Side-chain swaps in a minibinder against a Rhodobacterales Mnd1 family protein

The starting design is a 93-residue minibinder with three helices. It sits against a helical surface of its target, an Mnd1 family protein from Rhodobacterales, of which the sequence here may be a single domain. Every structure and binding outcome described below is predicted by computation rather than measured.

Target sequence: MSEREQYIEKAKARIEQWNADIDKMKAKVKEAEAGAKIEYQKQLDEMRSKRDEAEAKLKEVRESSDDAWDDMKKGFDKAWDSISDAFNSAFSRFK

Starting design: SYLVRKAMRDARAAIREVRGTIAAYGDQMKNYSKLNPEEKKRVTKEENKAYDILAKALDAVKAQLAGVKDEANKKELEKLIKDIDKLLDEIIN

Computed backbone of the complex, before any changes:
Amino acid sequence: MSEREQYIEKAKARIEQWNADIDKMKAKVKEAEAGAKIEYQKQLDEMRSKRDEAEAKLKEVRESSDDAWDDMKKGFDKAWDSISDAFNSAFSRFK
Amino acid sequence: SYLVRKAMRDARAAIREVRGTIAAYGDQMKNYSKLNPEEKKRVTKEENKAYDILAKALDAVKAQLAGVKDEANKKELEKLIKDIDKLLDEIIN
Repeated sequence: MSEREQYIEKAKARIEQWNADIDKMKAKVKEAEAGAKIEYQKQLDEMRSKRDEAEAKLKEVRESSDDAWDDMKKGFDKAWDSISDAFNSAFSRFK
Repeated sequence: SYLVRKAMRDARAAIREVRGTIAAYGDQMKNYSKLNPEEKKRVTKEENKAYDILAKALDAVKAQLAGVKDEANKKELEKLIKDIDKLLDEIIN
């Protein structure tokens, strides 16, 4: 399995975890008082948006080649870290 | 009072409008992950619009509930809050 393919599998696993986090927060929001539901919807929307950005980045990696990967890797890692930080920031506001 | 009746009328209108949004977009909301990027953008915009409409109605209803003495009006305001709460759950997907 290439380095690119290993990256794809790790990214898939992370997105699956973020899907679970989103579902957990949906359930928590649905148990909240109506005013709190409104307050948390923006954070939930941000989490979904960042998950969607990560899926788009994963698609770019899948559509690339092993030959292009060395040149692309640092750019993808930087973008991925930014997306991850934004997702986790939104997720932390449910605390 | 006028403000109580206005809050109830405006909340009923808000609920009716958001039910229309759910009728138009509810299937897309439930199947969000299968949508293309443009569809995701549109559904998200409609969800946020619905939340804004319900937030204004909720604020007005809660403001009147705090001071209302008439038991029938109190029960109606409480019902409207429950209806708004239910719609918020239907939009979350």

Binder helices 2 and 3 cover a small nonpolar patch formed by target Ala34 and Ile38, using Tyr51, Ala55, Leu58 and Leu88. Charged pairs surround this patch: binder Lys62 meets target Glu33, and binder Asp85 and Asp89 meet target Lys37. Farther along, binder Glu47 pairs with target Arg48, while binder Tyr32 and Lys40 engage target Asp52. The binder's tail, Ile92 and Asn93, lies by target Lys26 and Lys30. This design is the first lead, and each mutant is built on and compared with the current lead. All swaps are in the binder.

(1) E47R is predicted to be very harmful. Binder Glu47, on helix 2, forms a salt bridge with target Arg48 but lies near the like charge of target Asp45. Arginine would reverse both relationships, and the mutant has no reliable placement on the target. In this background, the exchange apparently costs more than it returns.

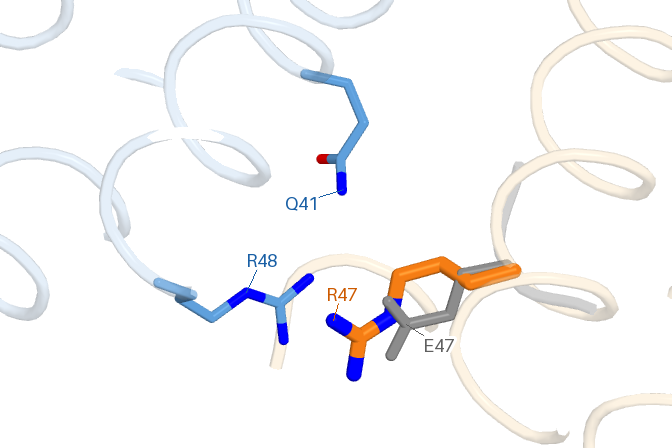
The E47R mutant is laid onto the earlier pose near target Gln41 and Arg48, with the old side chain gray, the new one orange and target residues blue. In every panel, a dashed line is a polar contact in that particular model; the text counts only contacts that most of the models share.

(2) With K40A, L58F and L88K together, predicted binding is much weaker. The swaps remove binder Lys40's salt bridge to target Asp52 and replace two leucines over target Ala34 and Ile38 with a bulky ring and a charge. Any of these could explain why no dependable binding mode emerges.

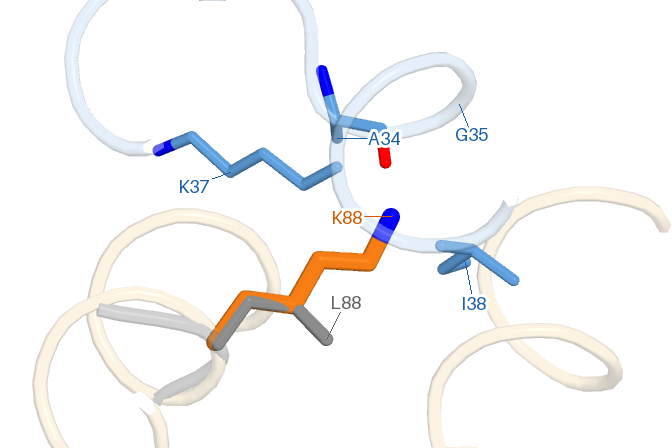
L88K is overlaid on the earlier pose beside target Ala34, Gly35, Lys37 and Ile38.

(3) I92M is computed to be strongly unfavorable. Ile92, in the binder's tail, rests against target Lys26 and Lys30, whereas the methionine mutant cannot be placed with confidence. A compact, branched side chain may fit the lysines' hydrocarbon stems better than a long, flexible one.

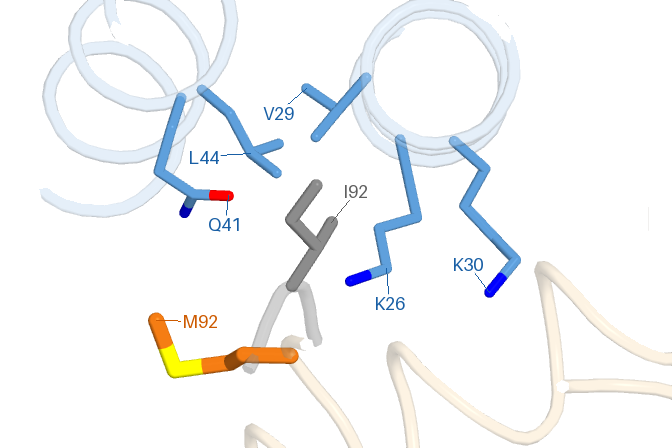
I92M is shown with target Lys26, Val29, Lys30, Gln41 and Leu44.

(4) N93T is predicted to be harmless, though no improvement, and is not kept. Both asparagine and threonine at the binder's last position make a backbone hydrogen bond with target Lys26, which probably explains why the side chain matters little.

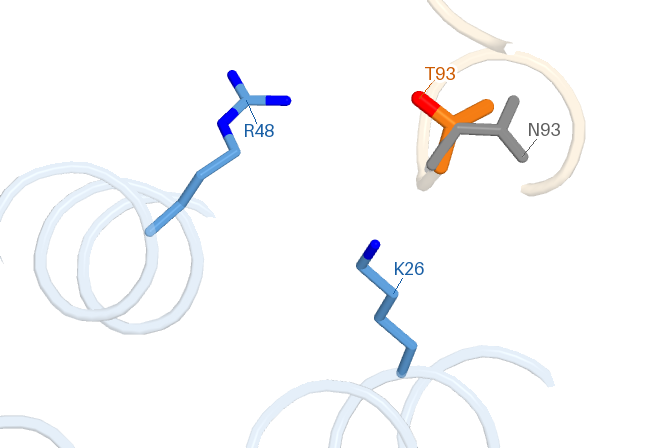
N93T appears beside target Lys26 and Arg48.

(5) Combining T44Y, A55L and N93Q makes predicted affinity far lower. In the current lead, binder Thr44 grazes target Asp45, binder Ala55 fits against target Ile38, and binder Asn93 has its backbone bond with target Lys26. The mutant's position is uncertain. Larger side chains on helix 2 may crowd the target, but no single swap can be blamed.

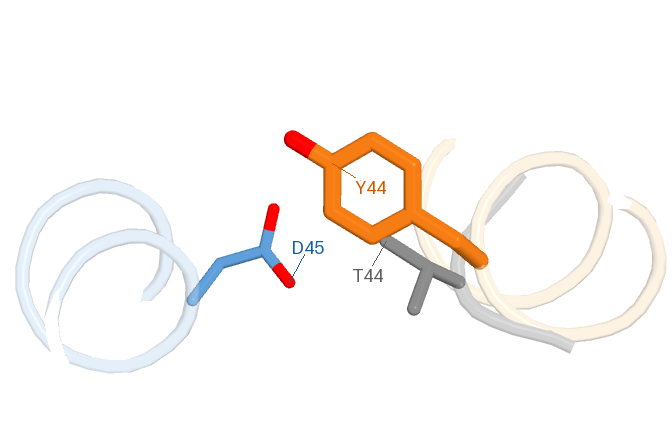
T44Y is superimposed on the earlier pose next to target Asp45.

(6) K62E, L88I and I92T are jointly predicted to be very harmful. The first puts an acid where binder Lys62 pairs with target Glu33. The others reshape the side chain covering target Ala34, Lys37 and Ile38 and shrink the one against target Lys26 and Lys30. No clear complex results, perhaps through both repulsion and poorer packing.

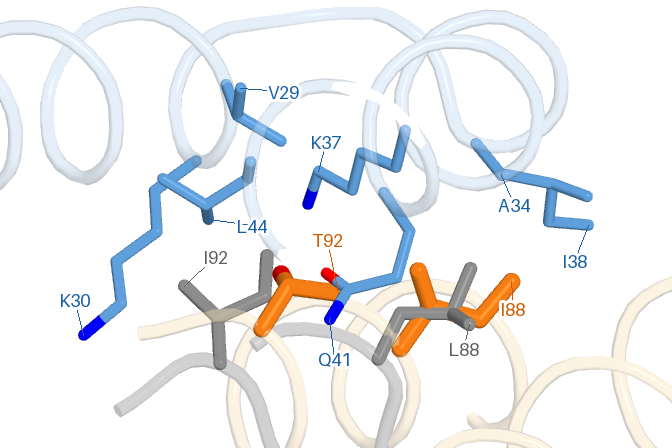
I92T and L88I are laid onto the earlier pose near target Lys30, Ala34, Lys37 and Ile38.

(7) Y51L is predicted to be helpful, and this mutant becomes the current lead. Binder Tyr51, on helix 2, contacts target Ile38 and Gln41 and hydrogen-bonds to the latter. Leucine gives up that bond and lies against target Gln41 and Lys42. Binder Asp52 gains a salt bridge to target Lys42, and binder Ile92 trades target Lys26 for Lys37 and Gln41. Leucine's shape may let the surrounding surfaces settle together more closely.

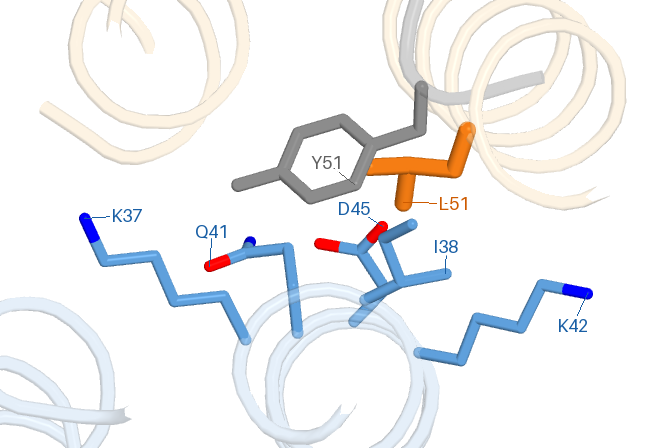
Y51L is shown among target Lys37, Ile38, Gln41, Lys42 and Asp45.

(8) After L58E, predicted binding is much weaker. Binder Leu58, on helix 2, covers target Ala34, and with glutamate the binder finds no convincing position. The likely cost is a carboxylate against a nonpolar spot that cannot replace the water it would shed.

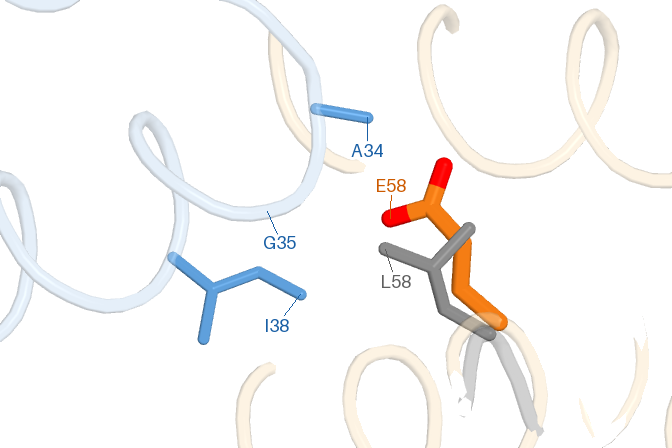
L58E is overlaid on the earlier pose by target Ala34, Gly35 and Ile38.

(9) Y32F is computed to be highly unfavorable. Binder Tyr32, on helix 1, leans on target Arg48 and hydrogen-bonds to target Asp52. Phenylalanine lacks only the hydroxyl, yet the binding mode becomes uncertain, suggesting that this end of the interface depends on polar anchoring.

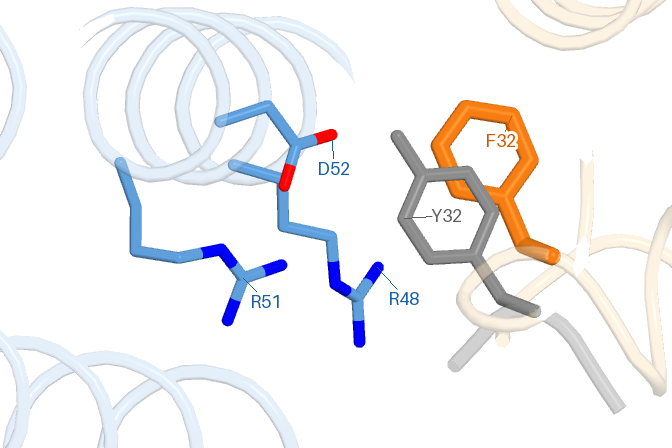
Y32F appears with target Arg48, Arg51 and Asp52.

(10) E47R, now made alongside binder Leu51, gives higher predicted affinity and is carried forward. Where glutamate pairs with target Arg48, arginine pairs with target Asp45 and lies along it and target Gln41, despite the nearby positive charge of Arg48. Binder Asn93 gains backbone hydrogen bonds with target Gln41 and Arg48, while binder Thr44 loses its hydrogen bond to the latter. The contrast with mutant 1 shows that the effect depends on binder position 51, possibly because tyrosine there takes up room that arginine needs beside target Gln41.

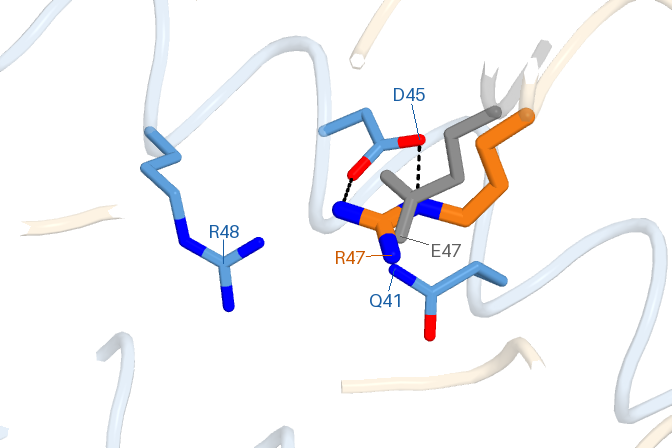
E47R is shown with target Gln41, Asp45 and Arg48.

(11) The mutant carrying Y32F, L54N and L58Y has far weaker predicted binding. The binder shifts, and its residue 32 leaves target Arg48 and Asp52 for Asp45. Binder positions 54 and 58 lose, respectively, a faint contact with target Ile38 and packing against target Ala34. Binder Ser33 picks up target Ser49 and Asp52, but the salt bridge from binder Lys40 disappears. Mutants 8 and 9 make positions 58 and 32 plausible causes, though the effects are not separated here.

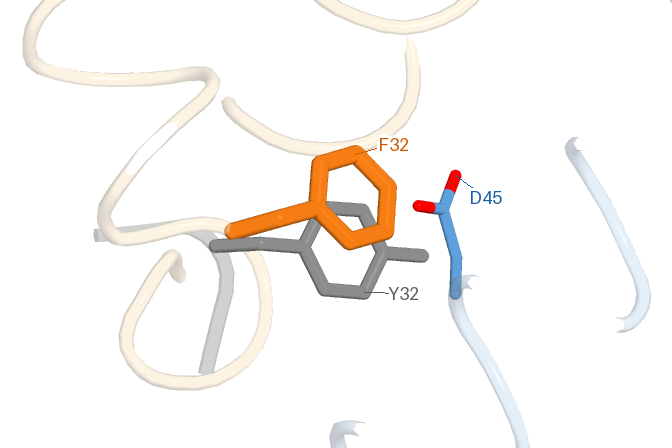
Y32F is shown near target Asp45, with the old binder laid onto the new pose.

(12) L65E is predicted to be harmful. Neither side chain at this helix 2 position touches the target consistently, so direct contacts do not explain the result. The effect may be indirect, since on helix 3 binder Asp85 loses target Ala34 and Lys37, and binder Leu88 also loses that lysine.

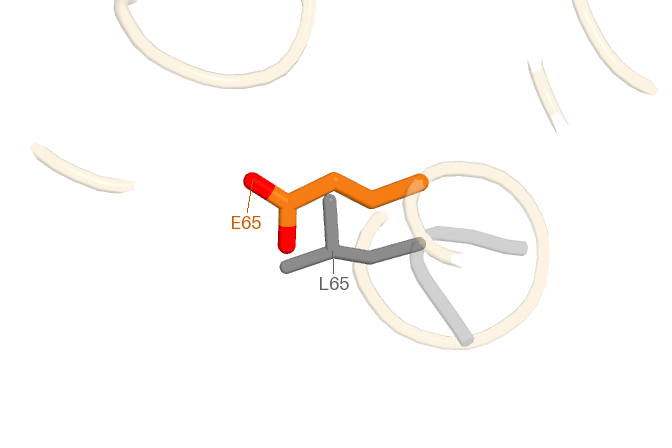
L65E is shown with no target residue close enough to draw.

(13) With L51V, predicted affinity is much lower. Binder Leu51 spans target Ile38, Gln41 and Lys42, whereas valine reaches only Gln41. Packing is also lost between binder Tyr32 and target Arg48, and between binder Thr44 and target Asp45. Valine seems too short to fill this central site.

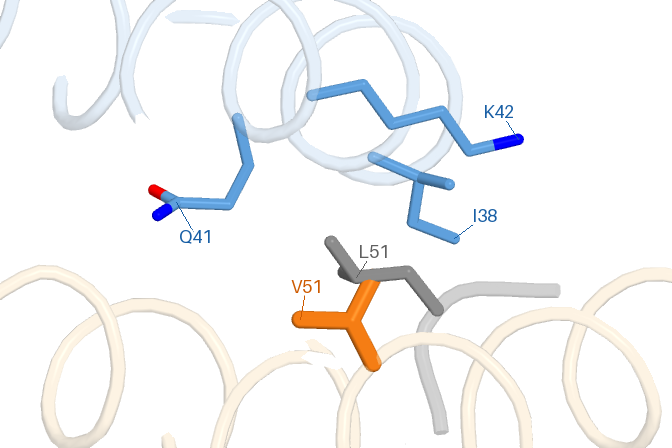
L51V appears against target Ile38, Gln41 and Lys42.

(14) R47A, L51A and D52E together are computed to be very unfavorable. The alanines strip away side chains that engage target Ile38, Gln41, Lys42 and Asp45, while glutamate lengthens the binder acid paired with target Lys42. No trustworthy arrangement remains. Lost central packing and charge pairing are likely reasons, but each swap's share is unknown.

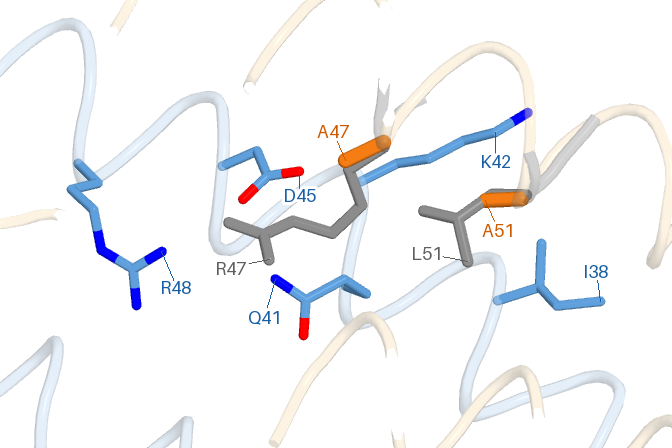
R47A and L51A are superimposed on the earlier pose near target Ile38, Gln41, Lys42, Asp45 and Arg48.

(15) L51M makes predicted binding far weaker. Methionine is also nonpolar, yet leucine's fit against target Ile38, Gln41 and Lys42 gives way to a poorly defined complex. Taken with tyrosine and valine, this suggests that the site selects for shape as well as hydrophobicity.

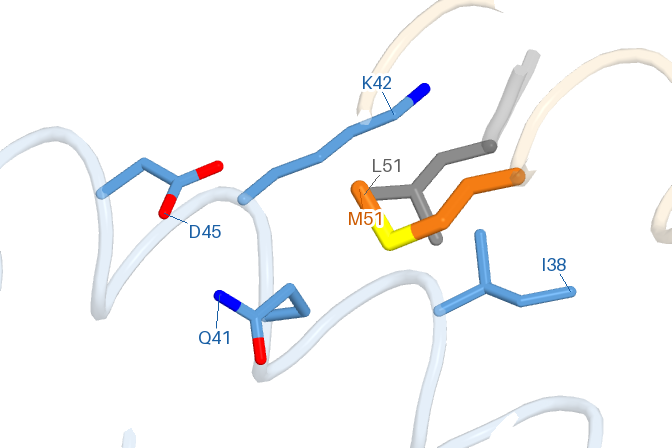
L51M is shown beside target Ile38, Gln41, Lys42 and Asp45.

(16) R47N is predicted to be strongly harmful. Asparagine only brushes target Asp45, giving up arginine's salt bridge there and its contact with target Gln41. Binder Thr44 and Asn93 also lose contacts with those two target residues, respectively. In this background, both reach and positive charge appear to count.

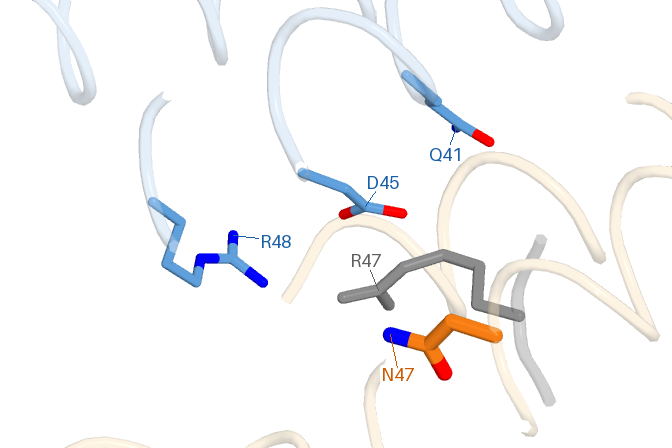
R47N appears with target Gln41, Asp45 and Arg48.

(17) N48R, D85S and N93R leave predicted affinity about unchanged and are not kept. Binder residue 48 goes from skimming target Lys42 and Asp45 to lying against the like-charged Lys42. Binder Ser85 lacks aspartate's salt bridge to target Lys37, and binder Arg93 preserves the backbone bonds with target Gln41 and Arg48. Each swap may matter little, or gains and losses may cancel.

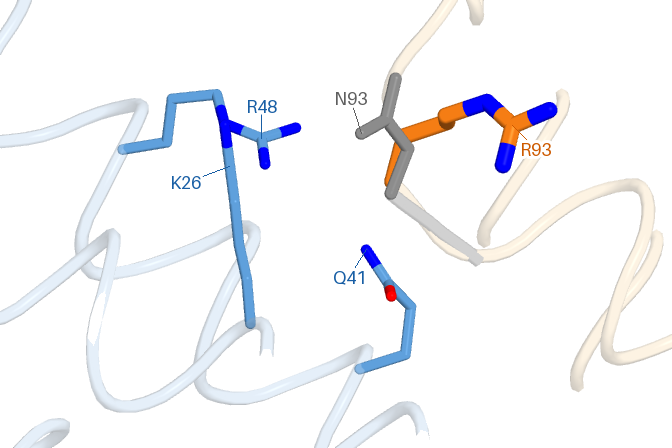
N93R is shown near target Lys26, Gln41 and Arg48.

(18) K40I is computed to be unfavorable. Binder Lys40, on helix 2, forms a salt bridge with target Asp52, while isoleucine makes no lasting contact. Binder Tyr32 also lets go of target Arg48 and Asp52, so the charge pair probably helps hold this end in place.

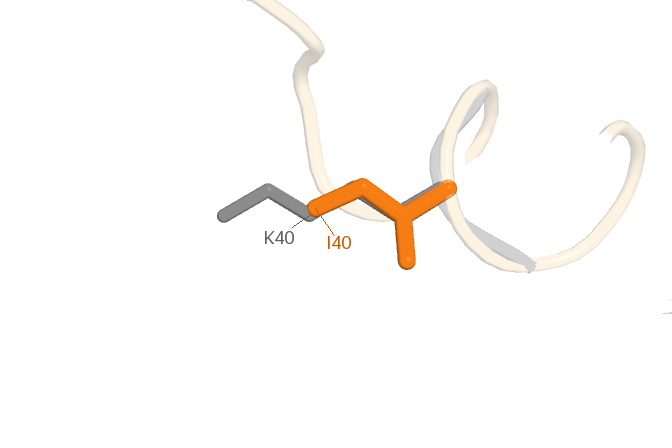
K40I is shown with the old binder laid onto the new pose and no target residue near enough to draw.

(19) With Y32S, S33D and K40R, predicted binding is stronger, and all three swaps are kept. Binder Ser32 loses tyrosine's hydrogen bond to target Asp52 and scarcely reaches target Arg48. However, binder residue 33, previously without a stable contact, now forms salt bridges with target Lys26 and Arg48, although target Asp23 is close. Binder Arg40 keeps the bridge to target Asp52 and lies against target Arg48, near the like charge of target Arg51. Binder Pro37 also gains contact with target Asp52. The new charge pairs may replace the tyrosine anchor, but the gain belongs to the combination.

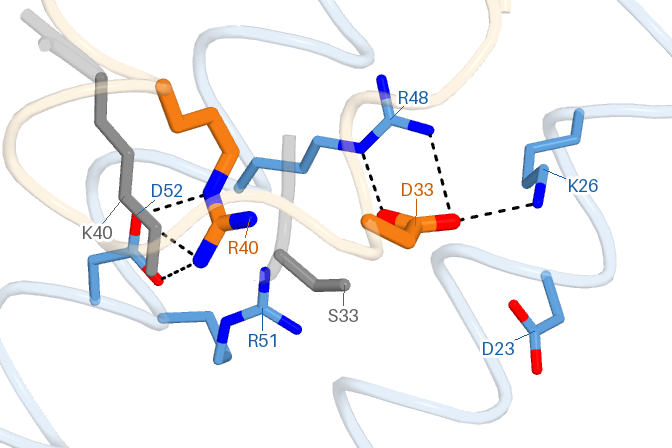
K40R and S33D are shown with target Asp23, Lys26, Arg48, Arg51 and Asp52.

Mutant 19 is the best design overall. It carries Y32S, S33D, K40R, E47R and Y51L, and its predicted binding is far stronger than that of the starting design, with a confidently modelled interface.

Final design: SYLVRKAMRDARAAIREVRGTIAAYGDQMKNSDKLNPEERKRVTKERNKALDILAKALDAVKAQLAGVKDEANKKELEKLIKDIDKLLDEIIN

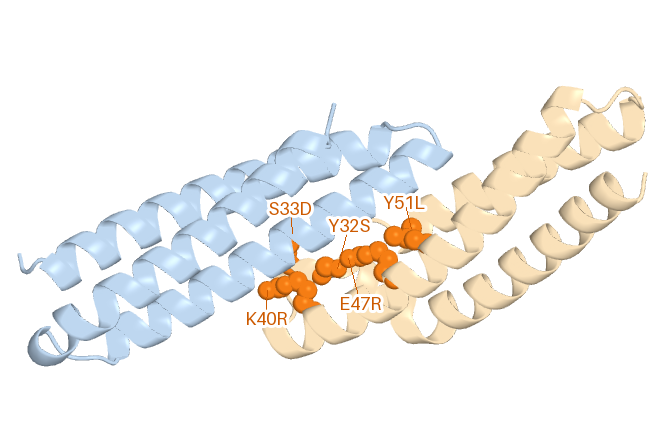
The whole final complex is shown with the target pale blue, the binder pale orange and the side chains that differ from the start as orange spheres.

Against this target, the predictions favor a closely fitted nonpolar center bordered by complementary charges. Leucine is the best residue tried at binder position 51, facing target Ile38, Gln41 and Lys42. Binder Ala55, Leu58 and Leu88 cover the patch at target Ala34 and Ile38, although positions 55 and 88 are tested only in combinations. Binder Ile92 seats the tail against target Val29, Lys30, Lys37 and Gln41.

Around that center, the predictions favor long, positive binder side chains facing the target's acids: lysine or arginine at 40 for target Asp52, and arginine at 47 for target Asp45, provided binder Leu51 is present. Helix 1 appears to need a polar anchor, either binder Tyr32 or binder Asp33 accompanied by Ser32 and Arg40. Binder position 93, which bonds largely through backbone, seems tolerant. The binder changes to avoid are valine or methionine at 51, methionine at 92, glutamate at 58 or 65, neutral replacements at 40 or 47, and removal of the Tyr32 hydroxyl with nothing to take over its role.